# Substitutions in an antibody Fv against a *Fervidicoccus fontis* carboxyl transferase subunit

The target was the biotin-binding subunit of carboxyl transferase from *Fervidicoccus fontis*, or possibly one domain of it.

Target sequence: MVVVTSKVPGKIVDILVKDGDEVKKNQVLLKIESMKMIIETRSPKDGKVEKIFVSKGDFVQKDKPLLEIS

Starting Fv, numbered sequentially along each chain: VH: QVQLVQSGAEVKKPGASVKVSCKASGYTSTLSSINWVRQAPGQGLEWMGWIYLYNGKANYAQKVQGRVTMTADTSTSTAYMDLRSLRSDDTAVYYCARFGHVDEDDYYYAMDVWGQGTTVTVSS VL: DIVMTQTPLSLSVTPGQPASISCKSSQSLVHPFFPEMLYWYLQKPGQPPQLLIYEVSNRASGVPDRFSGSGSGTDFTLKISRVEAEDVGIYYCMQDNEEPSTFGQGTKVEIK

Here is the predicted structure of the unmutated complex.
């Protein structure tokens, strides 16, 4: 069980997975707009999305929990 | 070895429009924004706005809102800045600059790569 | 808009001597979530601006260590420990804490 956290402050502009999805290491899970850049959040491992803690449009701080991978 | 290559110099009359291009090469990421900054002769730098290459979302400086349109062509990695209803005080060098730079361990925010500039002269 | 004020506007320096440029913002650049987005650029004659310092004090890639940035809040400084002939040009500070991004008026540095 790994909790994926945000590396930057910003707004969630895209969530590319849903609960129960199988994911691979380095698969893009969501996108965060930080200032004038788009930051991709990638899976640290192969696994399954257990829970997504955020929604499109949310502002997140650095280190905010985004989702869990089993 | 990222480069931004801009279109050539333009001479225009008041009331015309100009469209400046900015092609990104040597760097394939479209997640950075392209900023536009101009410099009138003998003057400082004035930010005009920015655009994302990947989706064309743009924000404009209030001073130029309504006269400027920024567009992007993701297939060619090219940004465009179209300035309408030109006035003599729009005479300037127009620069594009990439905003962003991300590595695996650190993120930083900067206009770190600049185009060579495009001179636009507006005269009667 | 955040106004950026540079002093001096012109600086004539003997080669090998230090130089210092001040930049003051009309409001604090401290942000609860982002680093202070204060930048220094050098525009050499006939060239586009080039990034020297990002986020107050970090040197951009390839920038010699004789360049250093410091400050916080509203007061920021660029120092050149030993000015060389290649350092001639106009230095701009810039903030990107809020839009519009704004530049100082520039400081022209010359060798005497």
């Amino acid at each position: 069980m790994v909790v994926v956290t945000s590396k930057v402050p910003g707004k969630i502009v895209d969530i590319l997975v849903k609960d129960g999805d199988e994911v691979k290491k380095n698969q893009v899970l969501l996108k965060i707009e930080s200032m004038k850049m788009i930051i991709e959040t990638r899976s640290p491992k192969d696994g399954k999305v257990e829970k997504i803690f955020v929604s499109k449009g949310d502002f997140v701080q650095k280190d905010k929990p985004l989702l869990e991978i089993s | 070895q990222v480069q931004l290559v801009q279109s050539g110099a333009e001479v225009k009359k008041p009331g015309a429009s100009v469209k400046v291009s900015c092609k990104a090469s040597g760097y394939t990421s479209t997640l950075s924004s392209i900023n536009w900054v101009r410099q009138a002769p003998g003057q400082g730098l004035e930010w005009m706005g920015w655009i994302y290459l990947y989706n064309g979302k743009a924000n404009y400086a209030q001073k130029v809102q309504g006269r400027v349109t920024m567009t992007a062509d993701t297939s060619t990695s090219t940004a465009y800045m179209d300035l309408r209803s030109l006035r003599s005080d729009d005479t300037a060098v127009y620069y594009c600059a990439r905003f962003g730079h991300v590595d695996e361990d650190d993120y930083y925010y900067a206009m770190d790569v600049w185009g060579q500039g495009t001179t636009v002269t507006v005269s009667s | 808009d955040i106004v950026m004020t540079q002093t001096p506007l012109s600086l004539s320096v003997t080669p090998g001597q230090p130089a210092s440029i001040s930049c003051k913002s009309s409001q604090s650049l401290v942000h609860p979530f982002f680093p202070e987005m204060l930048y220094w650029y050098l525009q050499k004659p006939g060239q586009p601006p080039q990034l020297l310092i990002y986020e107050v004090s970090n040197r951009a890639s390839g920038v010699p260590d004789r360049f250093s940035g410091s400050g916080s809040g509203t007061d920021f400084t660029l120092k050149i420990s030993r000015v060389e002939a290649e350092d001639v040009g106009i230095y701009y500070c810039m903030q990107d804490n809020e839009e519009p991004s704004t530049f100082g008026q520039g400081t022209k540095v010359e060798i005497k």

All structures and binding effects here are computed estimates that await experimental testing.

## Variant 1: VH F99L

VH F99L was predicted to leave binding about the same. In CDR-H3, the phenylalanine had rested against target M35, K36 and M37, and leucine kept the last two. A smaller hydrophobic side chain apparently sufficed, but the starting design remained the template, the best design so far.

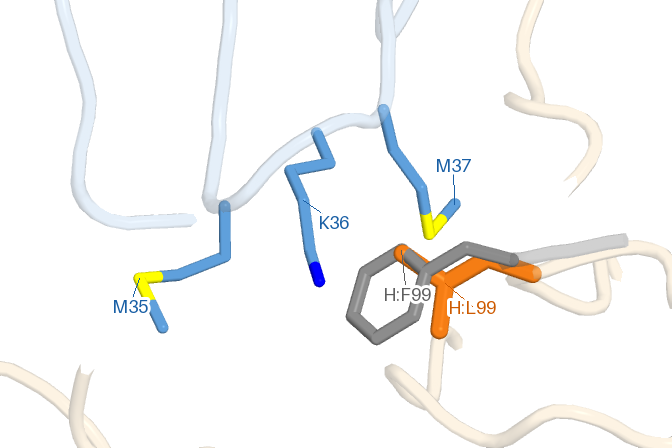
VH F99L beside target M35, K36 and M37, with the old side chain gray, the new one orange and target residues blue. Throughout, dashed lines are the polar contacts of just the one model drawn; the text counts only contacts that most of the models share.

## Variant 2: VH F99D + VH E104V

With VH F99D + VH E104V introduced, predicted affinity fell sharply. VH E104 had only grazed target K7, whereas VH F99 had lain against target M35, K36 and M37. No reliable complex emerged, so the new contacts were unknown. Burying a carboxylate between methionines may have been costly, though neither substitution was tested alone.

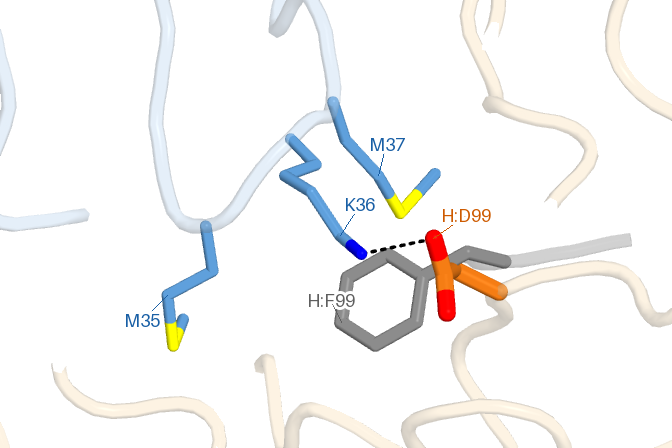
VH F99D with target M35, K36 and M37.

## Variant 3: VH F99W + VH G100N

The VH F99W + VH G100N variant bound worse in the prediction. Tryptophan added a hydrogen bond to the backbone of target M35, while asparagine, like glycine, hardly reached target M37. Elsewhere, VH S33 lost its packing against target K36, VH K57 its salt bridge to target E33, and VH Y109 its hydrogen bond to target S34. The added bulk may have displaced these neighbors.

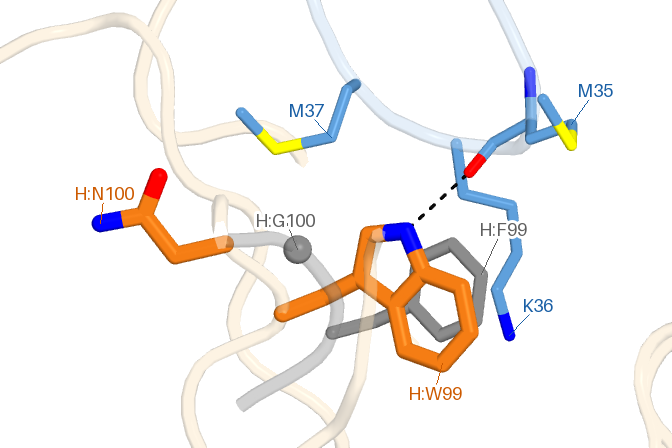
VH F99W + VH G100N near target M35, K36 and M37.

## Variant 4: VH Y107E

Judged against the template, the computed effect of VH Y107E was a reduction in binding. This CDR-H3 tyrosine had covered target K7, V8 and I39. Glutamate reached only the lysine, and VH Y109 stopped packing against target S34 and M35. The patch seemed to need a broad nonpolar surface more than an opposite charge.

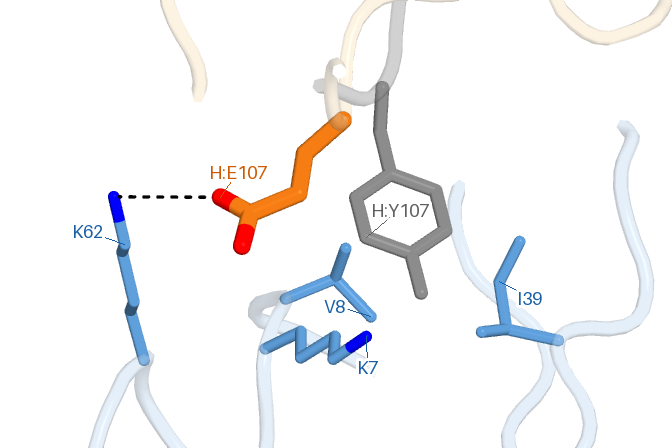
VH Y107E with target K7, V8, I39 and K62.

## Variant 5: VH S33Y + VH F99Y + VH Y107S

Against VH S33Y + VH F99Y + VH Y107S, the template was expected to be by far the better binder. The variant could not be placed on the target with confidence. In CDR-H1, VH S33 had hydrogen-bonded to the backbone of target K36, a residue VH F99 also touched. Two tyrosines might have crowded that site, while serine removed the ring covering target V8 and I39.

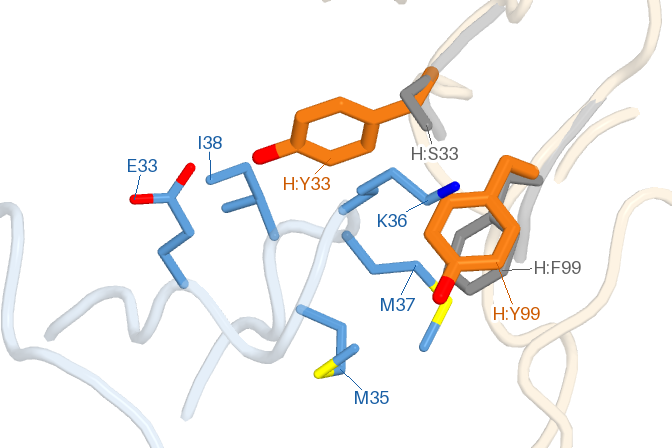
VH S33Y + VH F99Y, overlaid on the template's pose, with target E33 and M35 through I38.

## Variant 6: VL E99D

Put simply, VL E99D made the modelled Fv hold the target more tightly. Both glutamate and the shorter aspartate only brushed target K36 from CDR-L3, so the contacts did not explain the gain. This variant became the template.

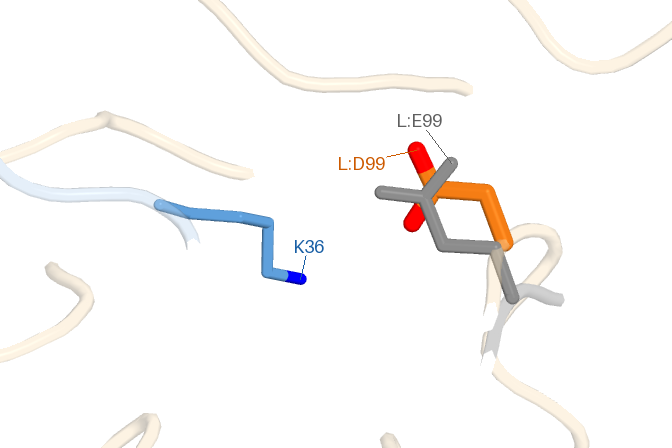
VL E99D beside target K36.

## Variant 7: VH S33A + VH Y52D

For VH S33A + VH Y52D, the prediction was reduced binding. Alanine still touched target K36 but lacked the hydroxyl that had bonded to its backbone. In CDR-H2, VH Y52 had hydrogen-bonded to target E33 and M35 and lain along K36, M37 and I38. Aspartate gave this up and put a negative charge near target E33, probably repelling it.

VH K57 also lost its salt bridge, and VH L31 its contact with target E40. A new salt bridge from VL D99 to target K36 did not compensate.

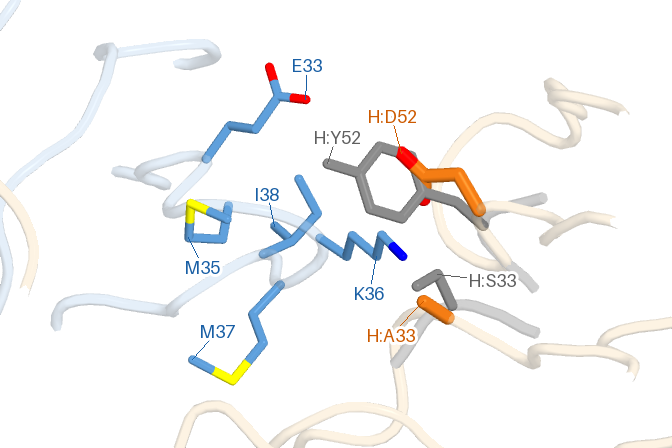
VH S33A + VH Y52D with target E33 and M35 through I38.

## Variant 8: VH E104Y + VH Y108D

Computed affinity dropped once VH E104Y + VH Y108D went in. Neither new CDR-H3 residue made a stable target contact, and VH Y108 had only skimmed target M37. VH F99 gained contact with that methionine, but VH Y109 lost its hold on target S34, suggesting an indirect effect through loop shape.

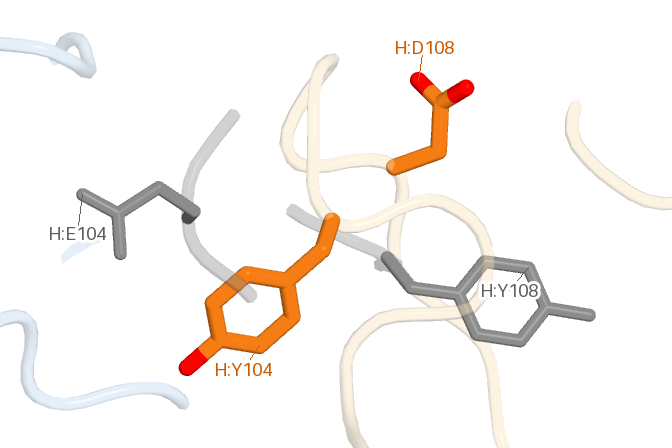
VH E104Y + VH Y108D, with no target residue close enough to draw.

## Variant 9: VH W50A + VH Y107R + VL F34Y

The VH W50A + VH Y107R + VL F34Y variant was predicted to bind far worse. Three aromatic contacts were altered together: VH W50 against target K36, VH Y107 against target K7, V8 and I39, and VL F34 against target P9 and M35. Lost packing and an arginine near target K7 were plausible causes, but there was no trustworthy bound structure to check.

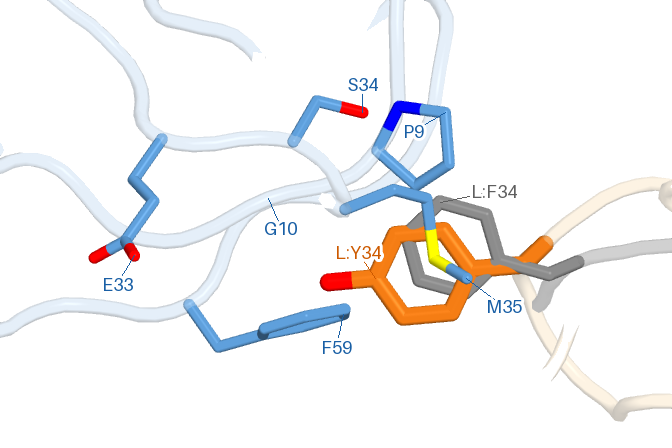
VL F34Y among target residues including P9, M35 and F59.

## Variant 10: VH Y52L + VH Y108I

Relative to the template, VH Y52L + VH Y108I improved predicted binding. Leucine gave up the tyrosine's hydrogen bonds but, unlike the earlier aspartate, stayed against target E33, M37 and I38. Isoleucine remained marginal to target M37, and VL D99 gained a salt bridge to target K36. Nonpolar contact thus seemed sufficient at VH position 52, although neither substitution could be credited alone. Both entered the template.

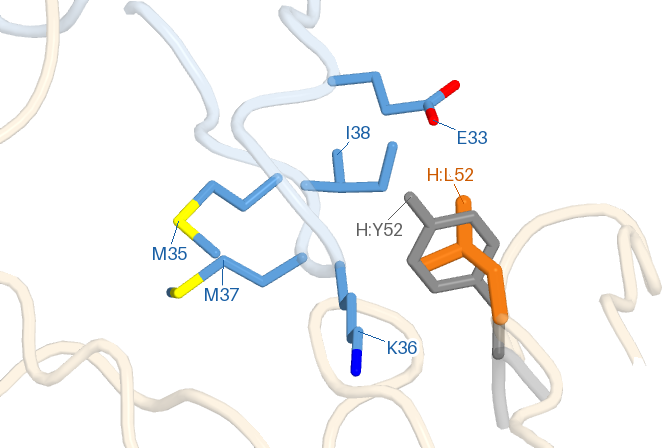
VH Y52L with target E33 and M35 through I38.

## Variant 11: VL F34R

VL F34R left the template as the better predicted binder. In CDR-L1, arginine kept the phenylalanine's contact with target M35 but lost target P9, whose ring probably suited an aromatic partner. VH F99 also separated from target M35, and VH Y109 from target S34. Gains elsewhere, including a hydrogen bond from VH Y107 to the backbone of target E40, did not offset this.

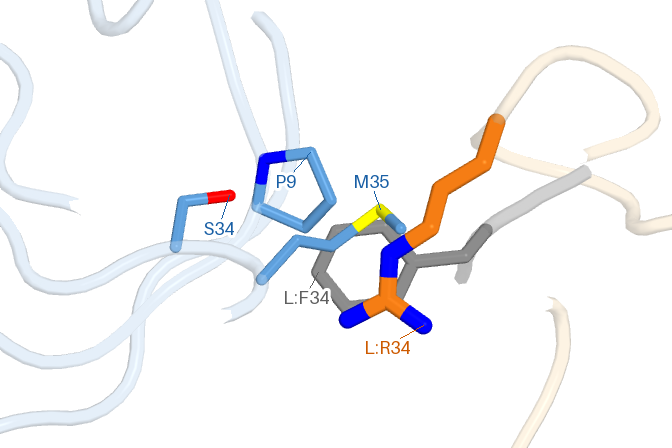
VL F34R beside target P9, S34 and M35.

## Variant 12: VL M37D

VL M37D loosened the Fv's predicted grip. This CDR-L1 position touched target M35 both before and after, so no lost contact accounted for the result. More likely, aspartate paid a price for shedding water beside a nonpolar side chain.

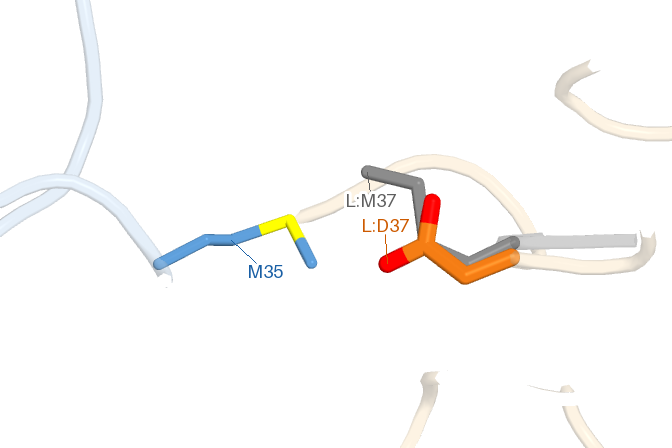
VL M37D against target M35.

## Variant 13: VH L31F + VH S33V + VL F33L

The prediction for VH L31F + VH S33V + VL F33L was much weaker binding. Both CDR-H1 positions kept their packing but lost their hydrogen bonds to the backbone of target I38 and K36. The VL leucine retained target F59 but not P9 or Q61. VH N35 also lost its bond to target K36, and VH L52 some packing. The larger CDR-H1 side chains may have pried the paired backbones apart, though the VL change could have contributed.

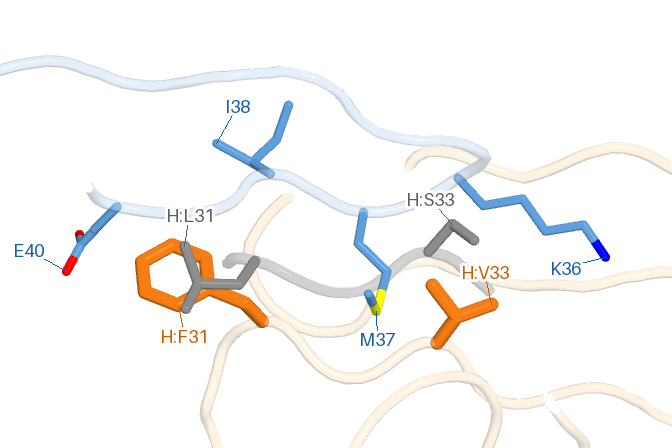
VH L31F + VH S33V with target K36, M37, I38 and E40.

## Variant 14: VH S32Y + VH L53P + VL N97L

With VH S32Y + VH L53P + VL N97L in place, modelled affinity rose. The CDR-H1 serine had scarcely met target K36, whereas tyrosine settled against target M37. Proline, like the leucine it replaced, made no lasting target contact, and VL L97 just reached target M35. VH L52 lost contact with target E33 and M37, and VL S101 a hydrogen bond to target K36. Extra cover for the methionines or a stiffer CDR-H2 may have outweighed these losses. All three substitutions joined the template.

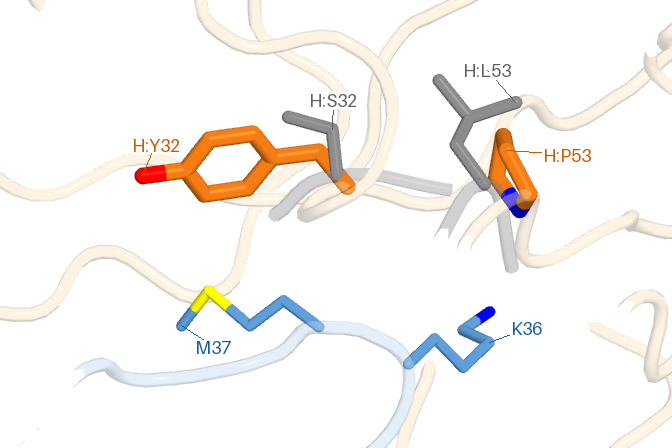
VH S32Y + VH L53P with target K36 and M37.

## Variant 15: VH F99D + VH Y109A + VL L97I

The VH F99D + VH Y109A + VL L97I variant bound far worse in the model. Aspartate made only glancing contact where phenylalanine had pressed against target M35 and K36. Alanine kept target M35 but lost S34 and M37, and isoleucine had no consistent contact. VH D105 gained a salt bridge to target K7, while VH N35 lost its bond to target K36. Stripping two rings from around the methionines was the likeliest cause.

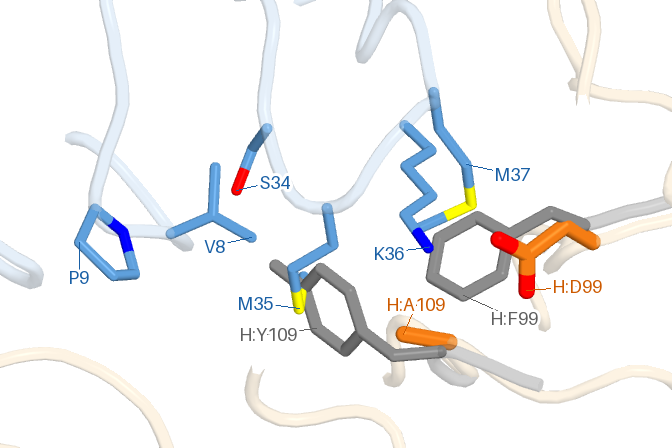
VH F99D + VH Y109A with target V8, P9 and S34 through M37.

## The final design

The best design was variant 14, carrying VH S32Y + VH Y52L + VH L53P + VH Y108I + VL N97L + VL E99D. It was predicted to bind far better than the starting Fv, with a confidently modelled interface.

Final sequence: VH: QVQLVQSGAEVKKPGASVKVSCKASGYTSTLYSINWVRQAPGQGLEWMGWILPYNGKANYAQKVQGRVTMTADTSTSTAYMDLRSLRSDDTAVYYCARFGHVDEDDYIYAMDVWGQGTTVTVSS VL: DIVMTQTPLSLSVTPGQPASISCKSSQSLVHPFFPEMLYWYLQKPGQPPQLLIYEVSNRASGVPDRFSGSGSGTDFTLKISRVEAEDVGIYYCMQDLEDPSTFGQGTKVEIK

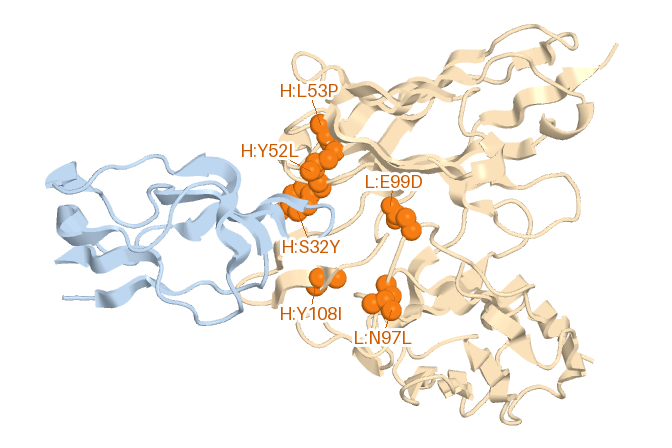
The final complex, with the target pale blue, the Fv pale orange and side chains that differ from the start as orange spheres.

## What this target wants from a binder

The predictions favored enclosing target M35, K36 and M37. The lysine met a salt bridge from VL D96, a hydrogen bond from VH N35 and the ring of VH W50. The methionines suited aromatic or nonpolar partners: VH Y32, VH Y109, VL F34, VL M37 and phenylalanine or leucine at VH position 99.

Alongside, the favored designs kept VH L31 and a small VH S33 paired with the target backbone, an uncharged side chain at VH position 52 against target I38, and VH K57 opposite target E33. The rings of VH Y54, VH Y107 and VL F33 covered the flanks.

The predictions argued against putting charges at nonpolar contacts, even near a target lysine. More tentatively, since those substitutions came in combinations, they also disfavored extra bulk at VH positions 31, 33 and 99.